Client: The target is a phosphopantetheine-binding protein from Sphingobacterium sp. ML3W: MPDPDEGLLGTGTEYVGARNAVESLLVLIWEEVLGRSGIGIHDNFFDLGGNSLKAMELSLLVRKKIDAKIDLRKLFLHADIESLAAEIDHALWFGKADNVKTDDENKTYISV

My starting antibody Fv is: VH: QVQLQQPGTELVKPGASVKLSCKASGYTGPYIKYHWVKQRPGQGLEWIGHIYTYDDETNYNEKFKRMATLTVDKSSSTAYMQLSSLTSEDSAVYYCARPSPPQLKFMSYWGQGTSVTVSS VL: EIQMTQTTSSLSASLGDRVTISCRASQDIEKNLNWYQQKPDGTVKLLIYYAQLLGSGVPSRFSGSGSGTDYSLTISNLEQEDIATYFCQQSDDYPYTFGGGTKLEIK

Where does it sit?

Consultant: On a helical patch including Leu25, Leu28, Leu92 and Trp93, bordered by Lys64, Lys65 and Asp67. Target residues carry no prefix, while H: and L: mark the antibody's heavy and light chains, each numbered sequentially. All structures and binding changes here are computer predictions, with no laboratory measurement behind them.

Client: Each trial modifies the best design so far, the parent. What happens with H:Ser100 to Arg plus L:Glu30 to Asp?

Consultant: The pair is predicted to bind much worse. No reliable pose emerges, so the cause is uncertain. In the parent, H:Ser100 grazes Trp93 and L:Glu30 forms a salt bridge with Lys64. Arginine may crowd the interface, or the shorter aspartate may fall short.

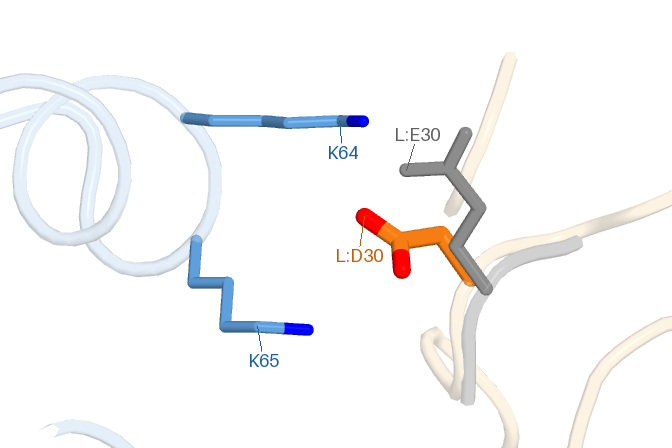
L:Glu30 to Asp near Lys64 and Lys65, with the old side chain gray, the new one orange and target residues blue. Only one of the repeated predictions is pictured each time, with dashes for its possible hydrogen bonds; the text goes by what most predictions agree on, which may be fewer bonds.

Client: And H:Tyr31 to Leu with H:Gln103 to His?

Consultant: Predicted binding is about unchanged. H:Leu31 loses the tyrosine's contact with Phe94. In a shifted pose, H:His103 trades hydrogen bonds to Leu92 and Gly95 for bonds to Asp67 and Asp89, and nestles among Val22, Ile66, Ile88 and Leu92. Gains and losses may cancel.

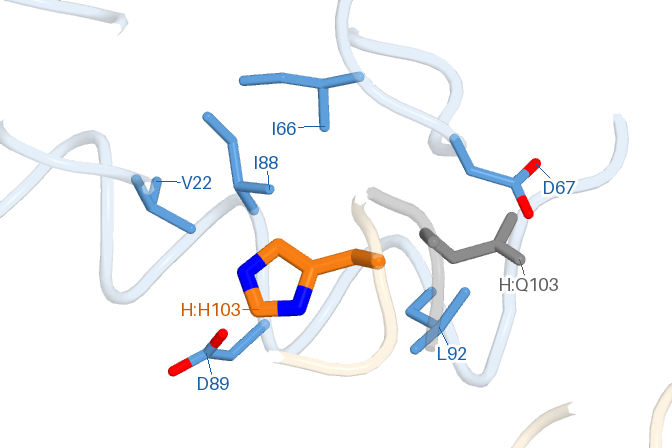
H:Gln103 to His among Val22, Ile66, Asp67, Ile88, Asp89 and Leu92.

Client: What about H:Tyr27 to Trp and H:Lys105 to Phe?

Consultant: That is a far poorer predicted binder, with no dependable placement. H:Tyr27 has no lasting target contact, whereas H:Lys105 hydrogen-bonds to the Lys64 backbone and lies against Asp67. Phenylalanine cannot supply that bond, though either swap could be responsible.

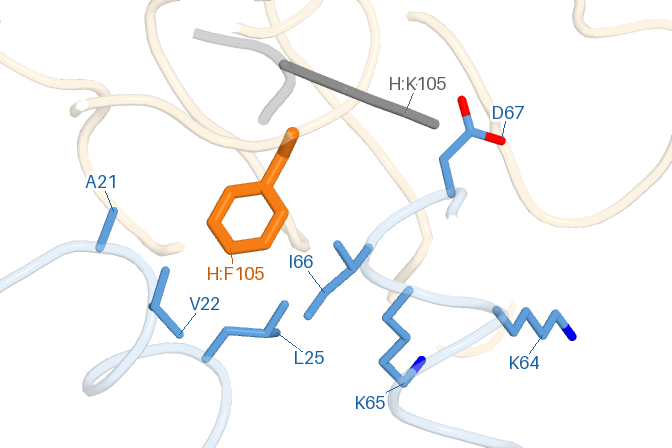
H:Lys105 to Phe near Lys64, Lys65, Ile66 and Asp67.

Client: H:Pro30 to Arg together with H:Pro102 to Gly?

Consultant: This variant is predicted to bind far worse, and its position is unresolved. Both prolines rest on Trp93 in the parent. Replacing them may sacrifice ring-to-ring packing and loosen their loops.

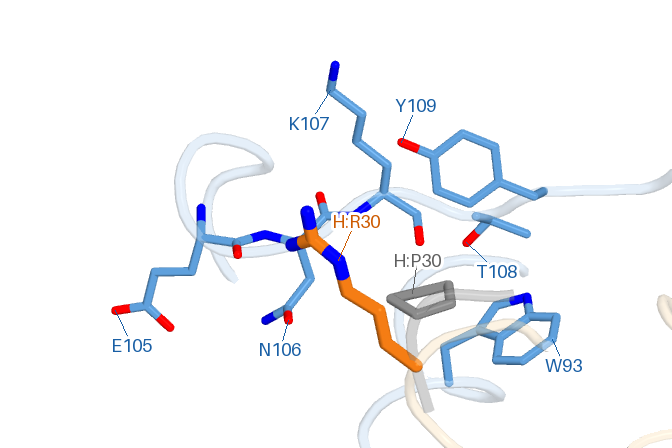
H:Pro30 to Arg beside Trp93 and target residues Glu105 to Tyr109.

Client: How does H:Tyr27 to Phe fare alone?

Consultant: It makes no real difference to predicted binding. Neither ring holds steady contact with the target. Elsewhere, hydrogen bonds to Trp93 and Leu92 give way to packing against Gly95 and Leu92.

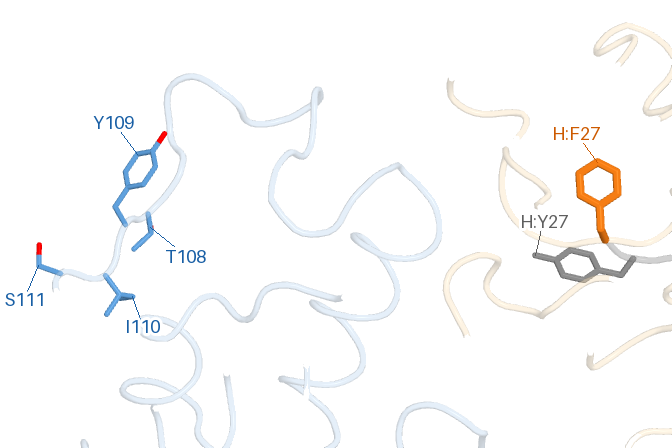
H:Tyr27 to Phe, shown with target residues Thr108 to Ser111.

Client: What of H:Pro101 to Trp with L:Tyr50 to Asp?

Consultant: Together they make a much poorer predicted binder, lacking a trustworthy pose. The parent's H:Pro101 fits against Val22, Leu92 and Trp93, while L:Tyr50 covers Leu25, Leu28 and Lys65. Tryptophan may be too bulky, and aspartate probably suits the leucines badly.

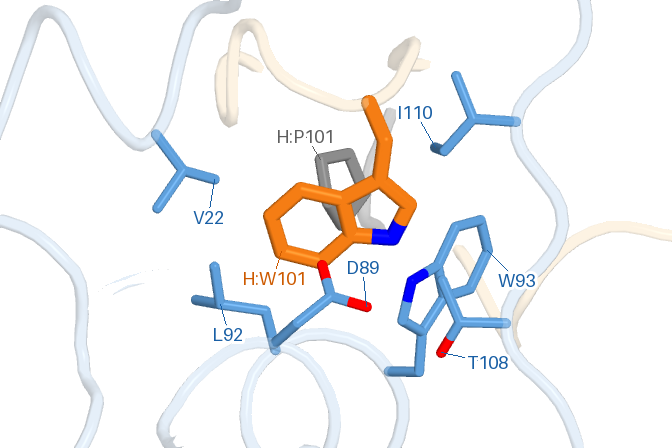
H:Pro101 to Trp near Val22, Leu92 and Trp93.

Client: Suppose we take H:Asp55 to Gln and H:Leu104 to Tyr.

Consultant: The result is predicted to bind worse. H:Tyr104 keeps the leucine's contact with Leu92 and adds Ala21, Val22 and Ile66. However, neutral H:Gln55 loses the salt bridge to Lys96, and hydrogen bonds to Leu92 and Trp93 disappear elsewhere. The extra packing apparently does not compensate.

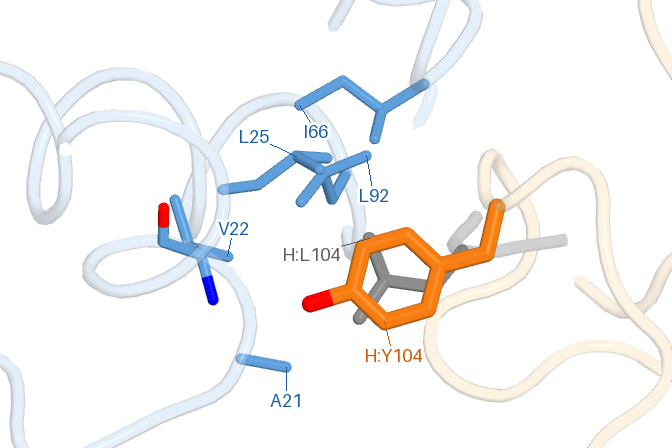
H:Leu104 to Tyr among Ala21, Val22, Ile66 and Leu92.

Client: And H:Pro30 to Tyr alongside the framework swap L:Tyr49 to Val?

Consultant: That combination is predicted to bind much worse. The pose moves, and H:Tyr30 retains Trp93 while reaching Leu92 and hydrogen-bonding to Asp89. The smaller L:Val49 loses the tyrosine's hold on Ala21 and Leu25. Uncovering that hydrophobic surface may be costly, as may the hydrogen bonds lost to Leu92 and Trp93.

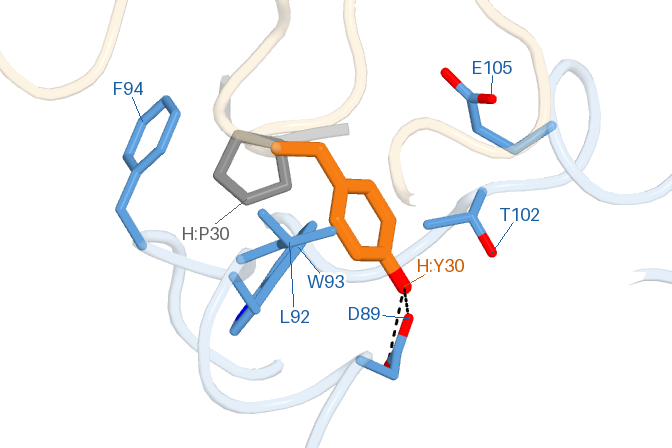
H:Pro30 to Tyr near Asp89, Leu92 and Trp93.

Client: How about H:Tyr27 to Gly with H:Pro102 to Leu?

Consultant: It is a far poorer predicted binder, and no convincing complex forms. Of the original residues, only H:Pro102 steadily meets the target, at Trp93. Leucine is also hydrophobic, so shape may matter here, but glycine could equally unsettle CDR-H1.

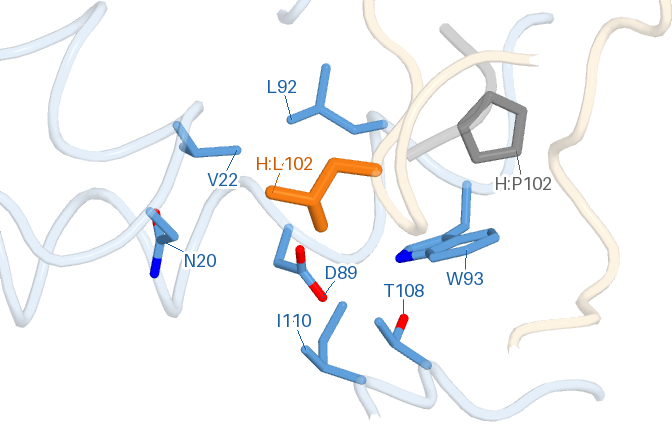
H:Pro102 to Leu near Val22, Leu92 and Trp93.

Client: What does H:Tyr27 to Ser do?

Consultant: This one is predicted to bind better and becomes the parent. The contacts do not explain why: neither residue steadily touches the target, and L:Tyr49 even loses contact with Leu25. An indirect effect on CDR-H1 is possible.

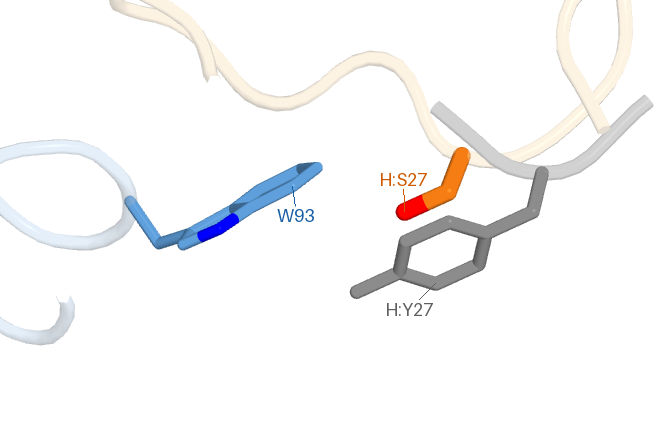
H:Tyr27 to Ser, shown with Trp93.

Client: And H:Lys105 to Met?

Consultant: That single swap yields a much poorer predicted binder, without a credible pose. In this parent, the lysine bonds to the Lys64 backbone, lies along Lys65 and forms a salt bridge with Asp67. Methionine is similarly long but neutral, suggesting that the charged tip matters.

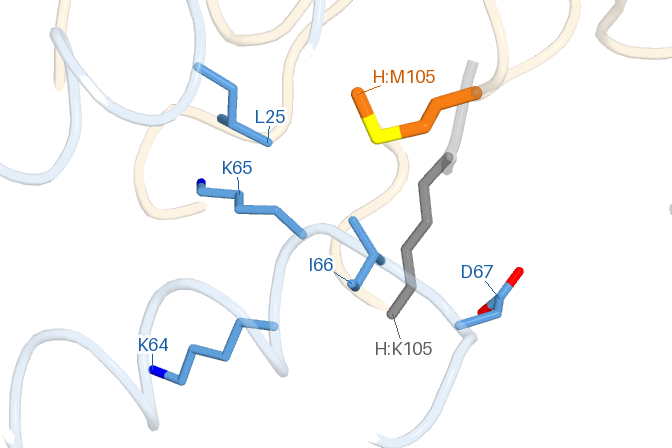
H:Lys105 to Met near Lys64, Lys65 and Asp67.

Client: What about H:Lys33 to Arg plus H:Lys105 to Leu?

Consultant: The design is predicted to bind far worse, and cannot be placed reliably. Both lysines form salt bridges with Asp67 in the parent. Arginine keeps its charge, while leucine, like methionine, removes it. That loss could suffice, leaving arginine's effect unknown.

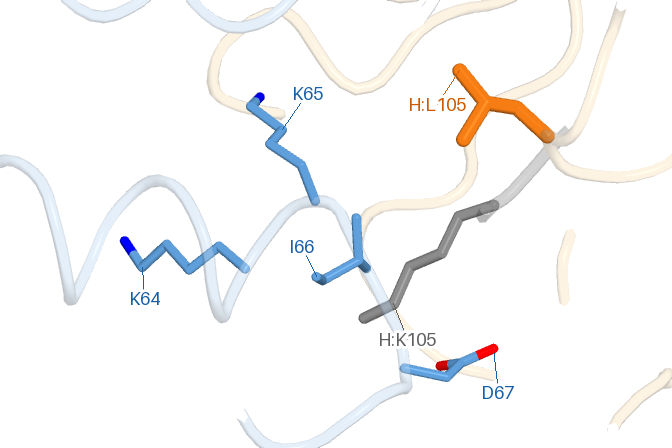
H:Lys105 to Leu beside Lys64, Lys65, Ile66 and Asp67.

Client: How do H:Phe106 to Tyr and L:Asn32 to Ser fare?

Consultant: They give a better predicted binder, and both carry forward. H:Tyr106 brushes Ala21 where phenylalanine had no stable contact, and L:Ser32 preserves the hydrogen bond to Lys65. The pose shifts, bringing H:Gln103 to Ile88 and Asp89 while H:Pro102 leaves Trp93. The rearrangement may help, but neither swap can be credited separately.

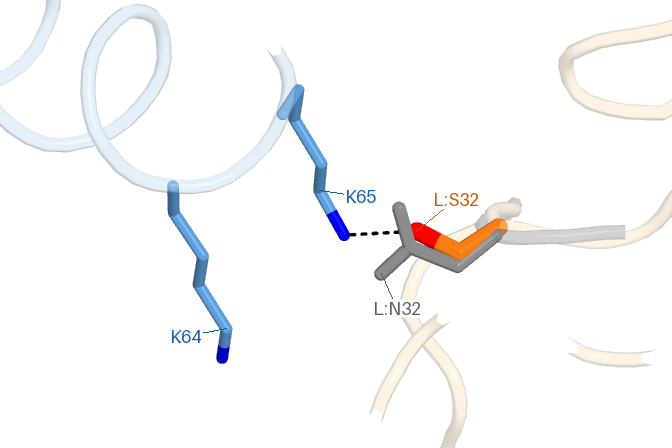
L:Asn32 to Ser beside Lys64 and Lys65.

Client: And H:Pro30 to Arg with H:Leu104 to Tyr?

Consultant: Those swaps are predicted to bind much worse. H:Arg30 only skims Trp93, where proline sat firmly. H:Tyr104 meets Leu92 instead of the leucine's Ala21 and Val22, and the altered pose costs H:Lys33 and H:Gln103 contacts with Asp67. Weaker anchoring at Trp93 and Asp67 is a plausible cause.

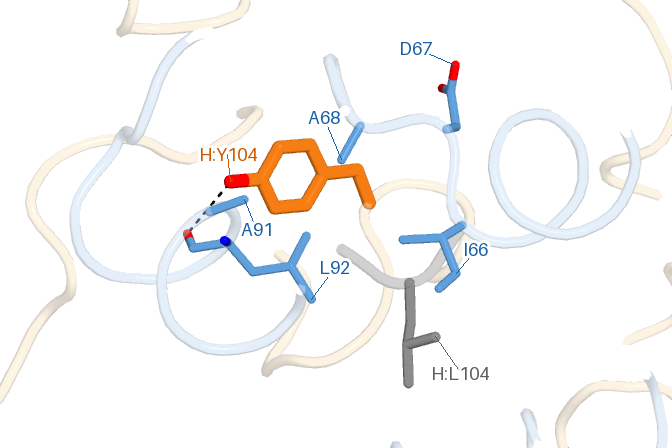
H:Leu104 to Tyr near Ile66, Asp67 and Leu92.

Client: What happens with H:Leu104 to Lys and L:Ser32 to Gly?

Consultant: This design is predicted to bind far better, and both swaps stay. H:Lys104 lies against Asp67, leaving the leucine's Ala21 and Val22, while L:Gly32 gives up the hydrogen bond to Lys65. The binder resettles: H:Gln103 leaves Asp67, Ile88 and Asp89, but H:Pro30 gains Leu92, and H:Tyr31 gains Phe94 and a backbone hydrogen bond to Leu92. Positive charge near Asp67 may favor this pose, although the swaps' contributions cannot be separated.

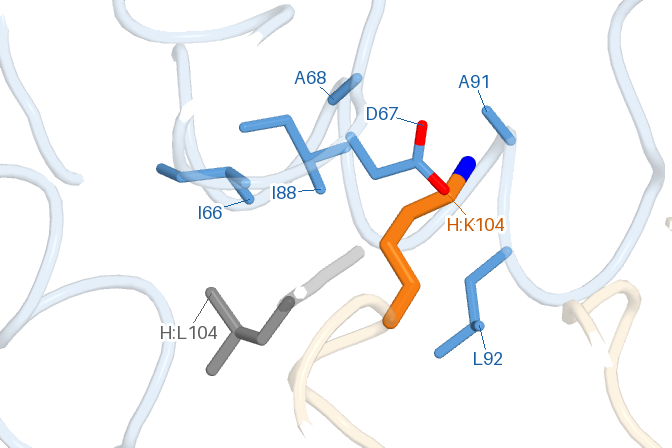
H:Leu104 to Lys near Ile66, Asp67 and Leu92.

Client: Which design is best overall?

Consultant: That one, a far better predicted binder than the start, with a confidently modelled interface. It carries H:Ser27, H:Lys104, H:Tyr106 and L:Gly32: VH: QVQLQQPGTELVKPGASVKLSCKASGSTGPYIKYHWVKQRPGQGLEWIGHIYTYDDETNYNEKFKRMATLTVDKSSSTAYMQLSSLTSEDSAVYYCARPSPPQKKYMSYWGQGTSVTVSS VL: EIQMTQTTSSLSASLGDRVTISCRASQDIEKGLNWYQQKPDGTVKLLIYYAQLLGSGVPSRFSGSGSGTDYSLTISNLEQEDIATYFCQQSDDYPYTFGGGTKLEIK

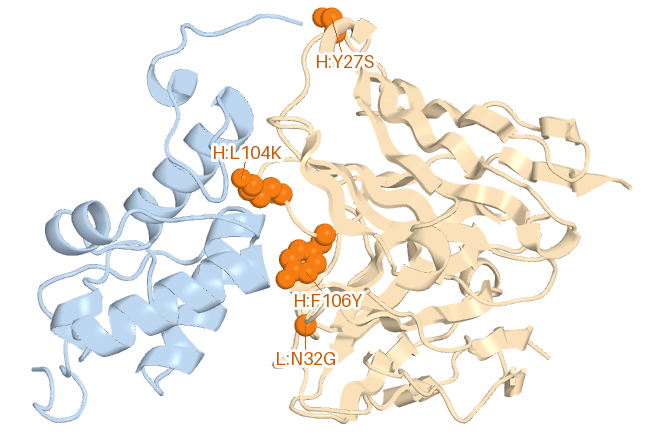
The final complex, with the target pale blue, the binder pale orange and side chains that differ from the start as orange spheres.

Client: So what does this target want?

Consultant: The predictions favor rings and hydrophobic side chains over two patches. H:Pro30, H:Tyr31 and H:Pro101 cover Leu92 and Trp93, while L:Tyr49, L:Tyr50, L:Leu53 and H:Tyr106 cover the helix bearing Leu25 and Leu28.

They also favor complementary charges. H:Lys33, H:Lys104 and H:Lys105 surround Asp67, with the clearest evidence for H:Lys105. Acidic L:Glu30 and L:Asp92 pair with Lys64 and Lys65, and L:Lys31 pairs with Glu32. Away from the contacts, serine is preferred to tyrosine at H:27.

The predictions argue against a neutral residue at H:105. Replacing the interface prolines or the two light-chain tyrosines also looks risky, though that evidence comes only from paired swaps. Extra contacts from a bulkier side chain do not by themselves mean better predicted binding.